# A nanobody at the helix and loops of UspA

One tyrosine on a helix of UspA, a universal stress protein from Burkholderiales, is the landmark of this site: all three binding loops (CDRs) of the starting nanobody meet at its ring. Every structure and outcome here is predicted by a model, and none is measured.

Target sequence: MKILIAADGSPYTRRVLDYLASHPEFIEGHQEYVVLHAVAAVPARAASSVSKELLDSYYDEEAERVFKPIRSFFKKQSLNADFVSKVGHAADVIGKVAKQGKFDLLIMGSRGHGAVASLLMGSVAVKVLGHCDTPVLLVR

Starting nanobody: QVQLVETGGGLVQPGGSLRLSCTASGFIFSEYAMTWYRQAPGKQRELVAVILAKSGKTNYTDSVRGRFTISRDNTKNMVYLQMNSLKPEDTAVYYCNVWLSDSWGQGTQVTVSS

Predicted starting complex, target first:
């Protein structure tokens, strides 16, 4: 299968990884994995206050902060994955990538994280389910 | 809980210097871009400087470029703003923050007056 994993770096990302590790069909199968993170766009007023070079570096650093522990997981499991980041609203990014990439399965956490707003996935799962035809596995 | 404590403000003559310090806690400091903002009376809070977590790249608003230097110490969870060649228009309350966060400390007053 071609599998899209949407990750936001919250504890629910870890729960997704733990679920994969505990199920042989994901670990022992020849699945094609793409790990996607949607980086929230810097608001226009703040973006206009900095150079494009700094802004691009910021988005790359934010994405890598989320990807780094996931890369380590895939390495430990002897699995390969492509890592893709896109700037935008999470539900829109996830829905578009799932559709355009013709994925067989989208895996994501049912929720984001709590008090740190910059890392929160919020109601993203609800919106994705409302607008995405790809089969979705929500990990609680 | 995110906590930010700004210090080092004061009264200084035009052309003078100050060094602001910010102690941060309640998050993994080394993973986040840090900023200094300022707010003059009756004005909106404005970005002064940014420093990225990994690369250490910096950016400054035009009015302070060449006069102010942002730096960080990840071992002490501190961010600094070295302010040189101060002007009366730099008078404001200065705040540090995680970039794009809305968790604010009390700030530190900088007053530039003859």
């Amino acid at each position: 299968m071609k599998i899209l994993i949407a990750a936001d770096g919250s504890p629910y990302t870890r729960r997704v990884l733990d679920y994969l590790a505990s199920h042989p069909e994901f670990i022992e199968g020849h699945q094609e994995y793409v790990v996607l993170h949607a980086v929230a766009a810097v608001p226009a007023r703040a973006a206009s206050s900095v150079s494009k070079e700094l802004l691009d570096s910021y988005y790359d650093e934010e994405a890598e902060r989320v990807f780094k522990p996931i890369r380590s997981f895939f390495k430990k499991q002897s699995l390969n994955a492509d890592f893709v980041s896109k700037v935008g609203h999470a539900a829109d990014v996830i829905g578009k990538v799932a559709k355009q990439g013709k994925f067989d399965l989208l895996i994501m956490g049912s929720r984001g994280h709590g008090a740190v707003a910059s890392l929160l996935m919020g109601s993203v799962a609800v919106k994705v389910l409302g607008h995405c035809d790809t089969p979705v596995l929500l990990v609680r | 809980q995110v906590q930010l404590v700004e210090t080092g403000g004061g009264l200084v003559q035009p052309g003078g210097s100050l060094r602001l310090s910010c102690t941060a806690s309640g998050f993994i400091f080394s993973e986040y871009a840090m900023t200094w903002y300022r707010q003059a009376p009756g004005k909106q809070r404005e970005l002064v400087a940014v420093i990225l977590a990994k690369s250490g790249k910096t950016n400054y608003t035009d009015s302070v470029r060449g006069r102010f230097t942002i730096s960080r110490d990840n071992t002490k969870n501190m961010v600094y703003l070295q302010m040189n060649s101060l002007k009366p228009e730099d008078t404001a309350v200065y705040y540090c923050n995680v970039w794009l966060s809305d968790s604010w400390g009390q700030g530190t007053q900088v007053t530039v007056s003859s």

Numbering is sequential along each chain, not by an antibody scheme. The tyrosine is the target's Y58, flanked by hydrophobic V42, V50 and L54 on one side and charged E61, E62 and R65 on the other. Mutations are always in the binder, and each candidate is built from and compared with the working design, the best so far.

## The helix face around the target's Y58 and E61

The predicted effect of A53->K, in CDR2, is about neutral. The lysine keeps alanine's backbone hydrogen bond to the target's E61 and adds a salt bridge to E62. However, it sits near the target's positive R65, which loses contact with the binder's E31 and Y32. Gain and loss may cancel, and the working design stays.

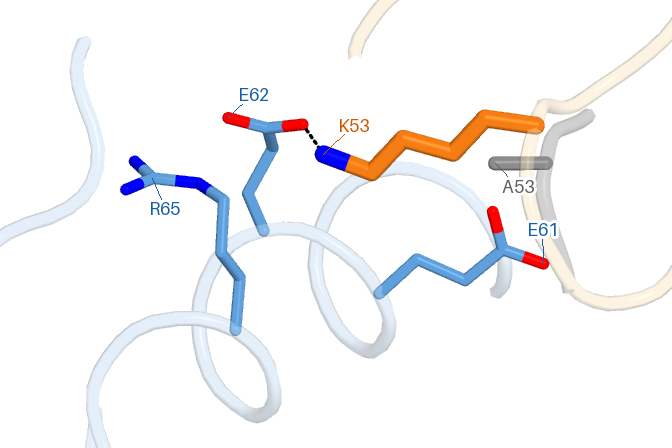
A53->K, with the old side chain gray, the new one orange and the target's E61, E62 and R65 blue. Each close-up shows one of several predicted models, with close polar atoms joined by dashes; a bond that most other predictions lack is treated as absent in the text.

With Y32->N + L52->E + N59->V, the binder is expected to bind much less strongly. The model cannot place it reliably, so only the old contacts offer clues. The binder's L52 lies against the target's L54, S57, Y58 and E61, and glutamate there would put a negative charge beside another, though any of the mutations could be responsible.

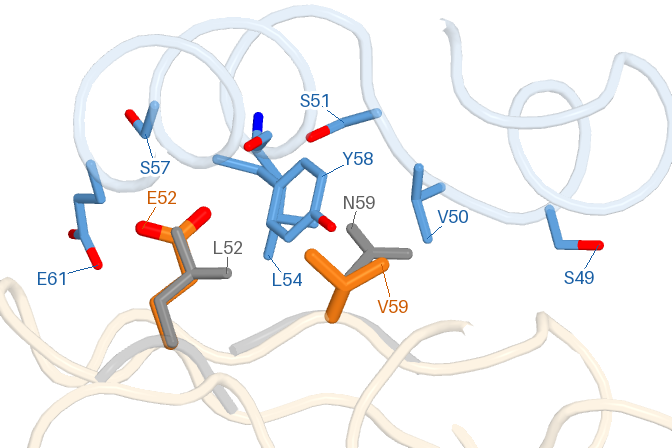
L52->E and N59->V overlaid on the earlier pose, near the target's V50, L54, Y58 and E61.

The next candidate, Y32->W + N59->P, is computed to be strongly destabilizing for binding, and its position on the target is uncertain. Originally, the binder's Y32 leans on the target's R65, and its N59 on the target's V50 and L54. Tryptophan needs more room and proline constrains the backbone, so either could disturb the fit.

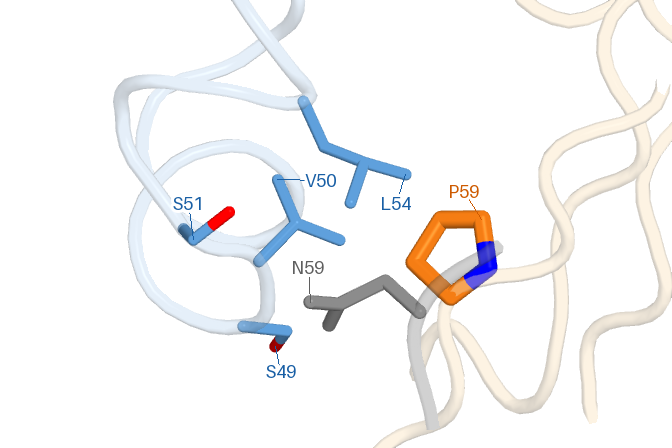
N59->P near the target's S49, V50, S51 and L54.

The modelled effect of E31->W + L52->Y + T58->L is very detrimental, and no dependable complex emerges. The binder's E31 had rested against the target's R65, while its T58 only grazed L54. Rings replacing both E31 and the closely surrounded L52 may crowd the helix.

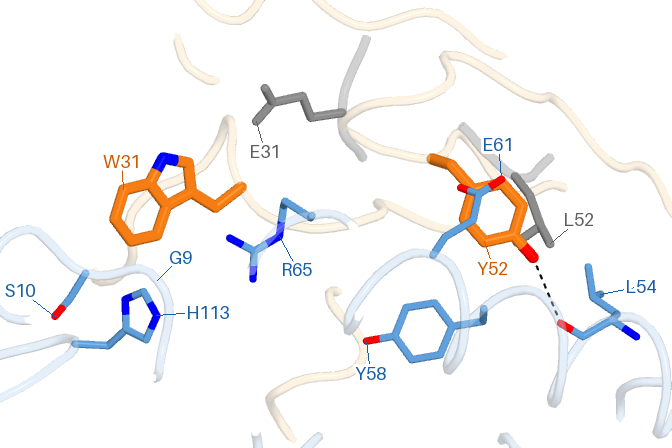
L52->Y and E31->W with the target's L54, Y58, E61 and R65.

Given L52->P + S55->W, the nanobody is predicted to bind far more weakly, with no trustworthy placement. In the working design, CDR2 cups the target's E61 using the backbone of residues 53 to 55 and the S55 hydroxyl. Tryptophan removes that hydroxyl, and proline may reshape the turn.

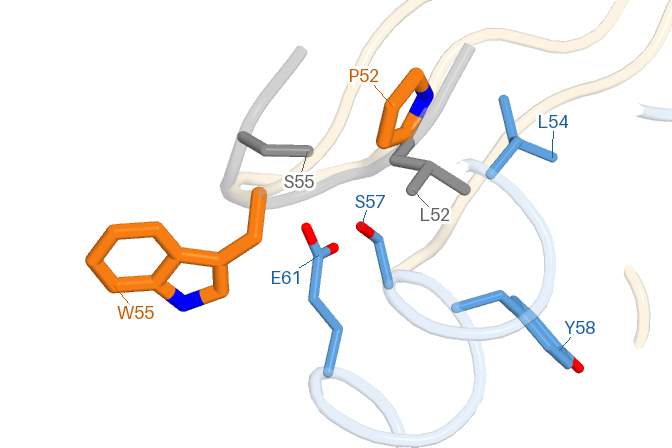
L52->P and S55->W overlaid on the earlier pose, beside the target's L54, S57, Y58 and E61.

## From the target's E53 to its V42 loop

For K57->P + N59->L + W99->G, the computed verdict is strongly destabilizing, and the binding arrangement is unresolved. The binder's K57 had formed a salt bridge with the target's E53 and a hydrogen bond with S57. In CDR3, W99 had covered the target's V42, V50, L54 and Y58. Proline and glycine can supply neither the charge nor the broad hydrophobic surface.

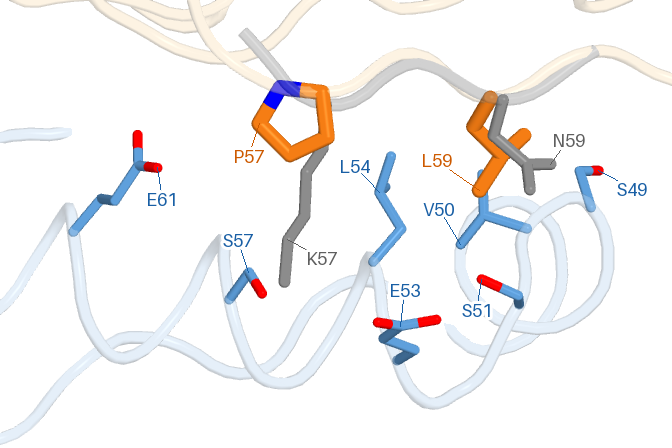
N59->L and K57->P overlaid on the earlier pose, near the target's V50, E53, L54 and S57.

The predicted effect of L52->Y + K57->T + W99->V is highly unfavorable, again without a reliable complex. Threonine cannot make lysine's salt bridge to the target's E53, and valine offers much less surface than tryptophan. With the binder's central leucine also replaced, the causes cannot be separated.

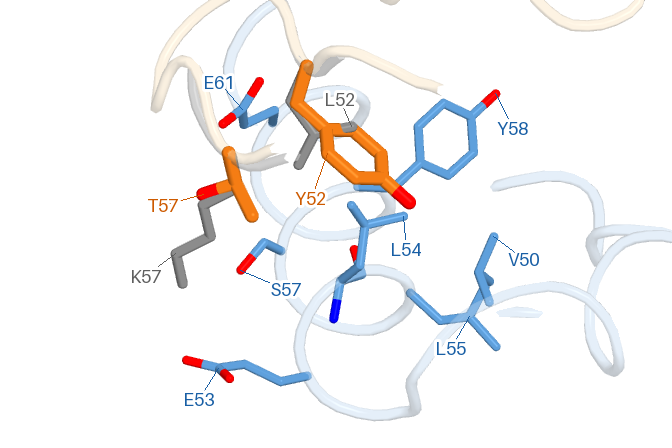
L52->Y and K57->T overlaid on the earlier pose, with the target's E53, L54, S57 and Y58.

Carrying K57->R + N59->D, the binder is expected to bind more strongly. Arginine gives up the salt bridge but lies along the target's E53 and S57, still hydrogen-bonding to the latter. Aspartate keeps asparagine's contacts with the target's V50 and L54 and adds hydrogen bonds to the backbone and side chain of S51, which suit a carboxylate acceptor. Elsewhere, the binder's L47 reaches the target's A46, and its W99 leaves the target's V50. The S51 bonds plausibly explain the gain, although neither mutation is tested alone. Both enter the working design.

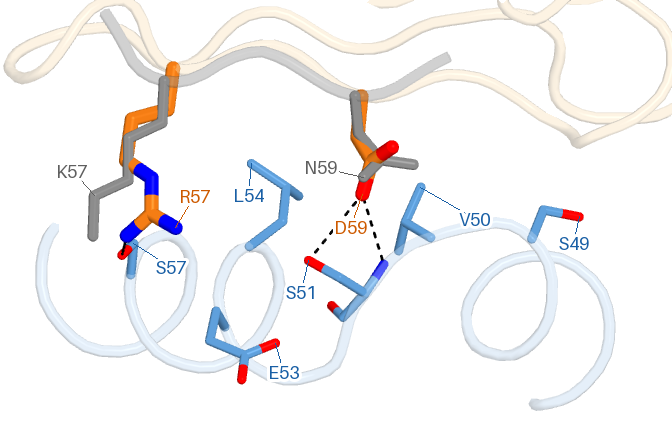
N59->D and K57->R with the target's V50, S51, E53, L54 and S57.

The CDR3 mutation L100->R is computed to stabilize binding. Leucine's contacts with the target's V42 and P43 disappear, and arginine sits near the like-charged R65. The binder's W99 meanwhile trades the target's L54 for A46. These contacts do not explain the improvement, but the arginine is carried forward.

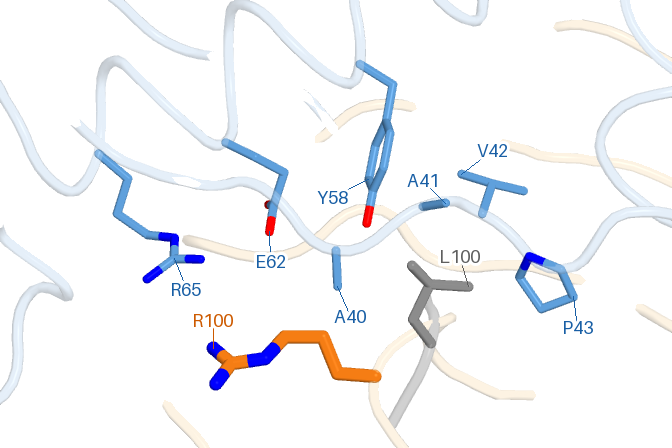
L100->R among the target's V42, P43, E62 and R65.

The modelled effect of E31->Y + L52->Y + R100->K is severely detrimental, leaving the binder's placement in doubt. Lysine preserves the charge at position 100, whereas the tyrosines remove an acid beside the target's R65 and add bulk against Y58. That makes the tyrosines the likelier suspects.

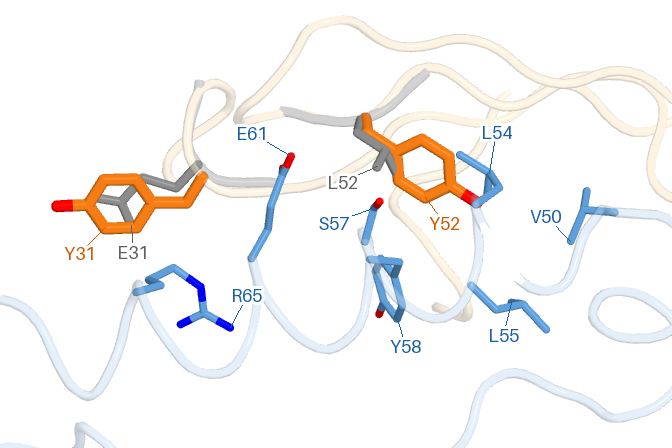
L52->Y and E31->Y overlaid on the earlier pose, near the target's L54, Y58, E61 and R65.

## The loops at the target's S51 and A40

With V50->I + D59->S in CDR2, binding is predicted to be much weaker. Isoleucine touches the target's L54 as valine did, and serine still meets the target's V50 and L54. What vanishes is the hydrogen bonding to the target's S51, suggesting that serine is too short to stand in for aspartate.

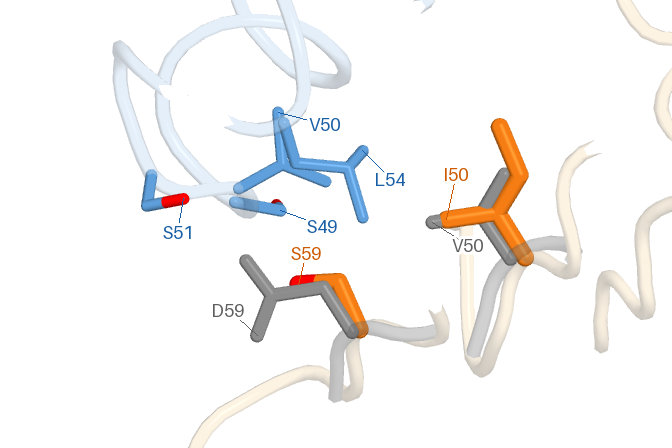
D59->S and V50->I near the target's V50, S51 and L54.

The candidate S55->V + W99->I + R100->Q is computed to destabilize binding. Valine keeps the backbone bond to the target's E61 but lacks serine's hydroxyl bond. Isoleucine retains the target's V42 and Y58 while losing P43 and A46. Glutamine escapes the repulsion from the target's R65 and hydrogen-bonds to Y58 and the A40 backbone, apparently too little to offset the losses.

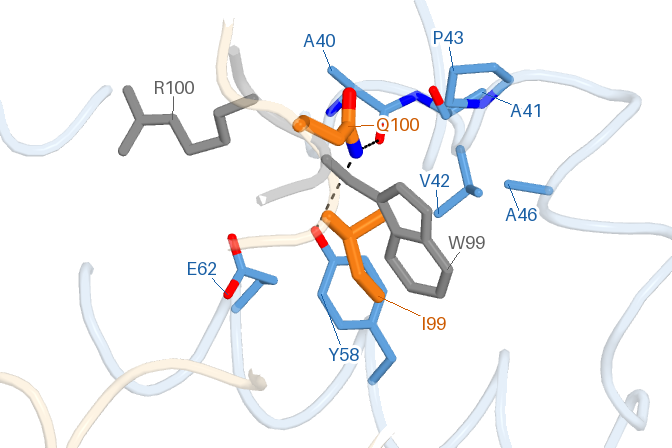
R100->Q and W99->I with the target's A40, V42, P43, A46 and Y58.

The predicted effect of Y32->F + D59->Y is strongly unfavorable. Phenylalanine preserves the contact with the target's R65. The new tyrosine touches the target's S49, V50 and L54 and bonds to the S49 backbone, but the S51 bonds are gone, and the binder's V50 parts from the target's L54. As with serine, losing S51 is a plausible cause.

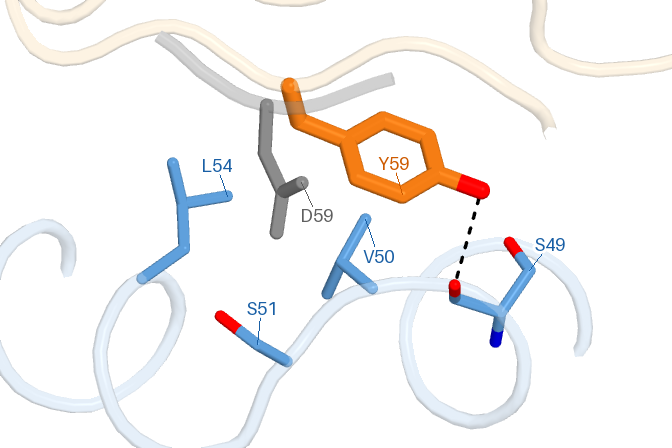
D59->Y beside the target's S49, V50, S51 and L54.

Edited by S30->E + R100->N + D102->G, the binder is expected to bind more strongly. Asparagine removes the positive charge near the target's R65, hydrogen-bonds to the backbone of A40 and A41, and rests against V42. The binder's W99 exchanges the target's A46 for L54 and gains a backbone hydrogen bond with Y58, while framework R45 gains one with the target's own R45. Binder positions 30 and 102 make no persistent contact before or after, but glycine could alter the shape of CDR3, so asparagine cannot take sole credit. All three mutations join the working design.

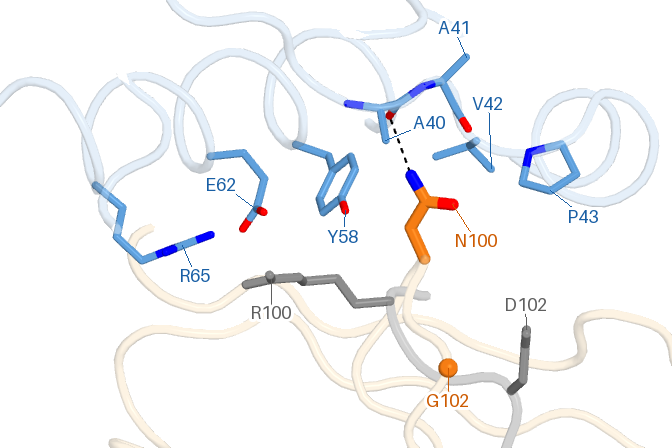
R100->N and D102->G with the target's A40, A41, V42, Y58 and R65.

## Along the target's helix from E53 to R65

For Y32->F + R57->F, the computed verdict is roughly neutral. The binder's Y32 by now hydrogen-bonds to the target's R65, and its R57 to the target's S57. The phenylalanines lose those bonds but stay against the target's R65 and its E53 and L54, respectively. Surface contact may be enough at these edges. The working design is unchanged.

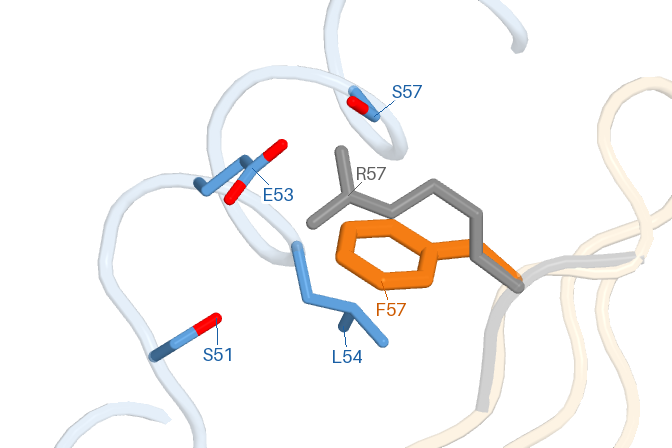
R57->F near the target's E53, L54 and S57.

The modelled effect of A33->L + A53->G is very detrimental, and no credible arrangement is found. The binder's A33 had sat directly against the target's Y58, where leucine may not fit. Glycine could keep the backbone bond to the target's E61, but may loosen the turn that presents it.

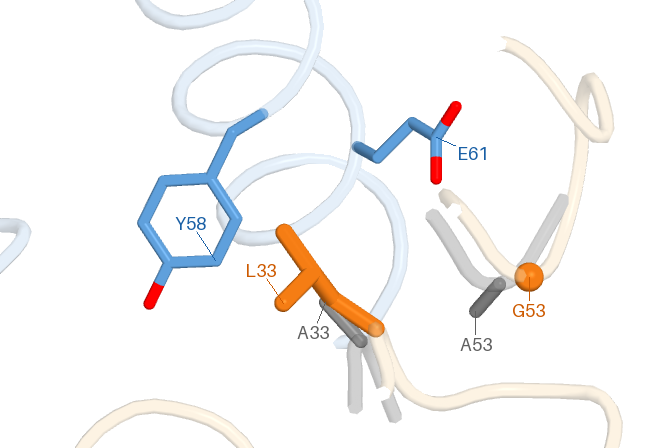
A33->L and A53->G beside the target's Y58 and E61.

With Y32->W + L52->Y + N100->D, the nanobody is predicted to bind far less strongly and cannot be placed with confidence. The larger rings may crowd the target's R65 and Y58. Aspartate, unlike asparagine, cannot donate side-chain hydrogen bonds to the target's backbone around A40. Every candidate containing L52->Y fares this badly, though always alongside other mutations.

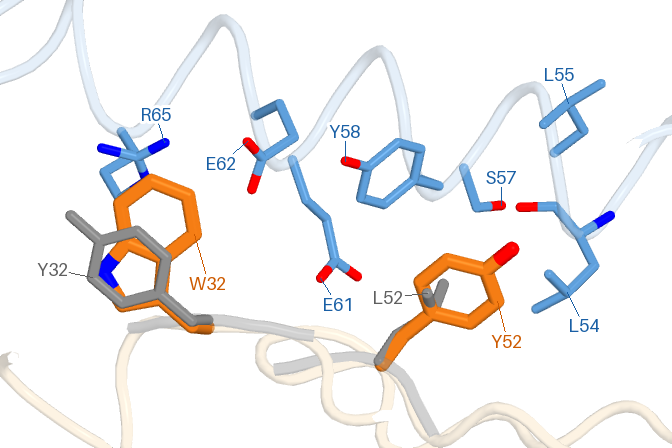
L52->Y and Y32->W overlaid on the earlier pose, with the target's L54, Y58, E61 and R65.

## What the UspA surface wants

The best design overall carries S30->E + K57->R + N59->D + L100->N + D102->G. It is predicted to bind far better than the starting nanobody, with a confidently modelled interface.

Final nanobody: QVQLVETGGGLVQPGGSLRLSCTASGFIFEEYAMTWYRQAPGKQRELVAVILAKSGRTDYTDSVRGRFTISRDNTKNMVYLQMNSLKPEDTAVYYCNVWNSGSWGQGTQVTVSS

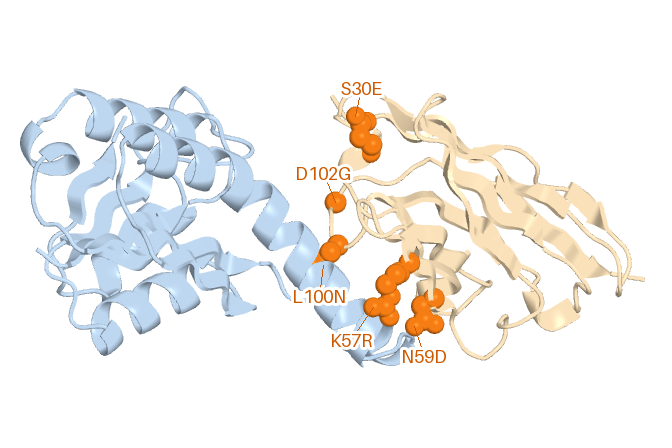
The final complex, with the target pale blue, the binder pale orange and side chains that differ from the start as orange spheres.

The predictions favor a closely fitted hydrophobic center: the binder's small A33 against the target's Y58, L52 across the helix, and a large W99 spanning the target's V42, L54 and Y58. Around it they favor well-placed polar groups. The CDR2 backbone and S55 hydroxyl hold the target's E61, D59 bonds to the target's S51, and the neutral amide of N100 meets the target's A40 and A41 backbone.

The edges appear more tolerant, accepting tyrosine or phenylalanine at binder position 32, alanine or lysine at 53, and arginine or phenylalanine at 57. The predictions argue against replacing L52 or D59, shrinking W99, enlarging A33 or putting proline in CDR2, although these warnings all come from combined mutations.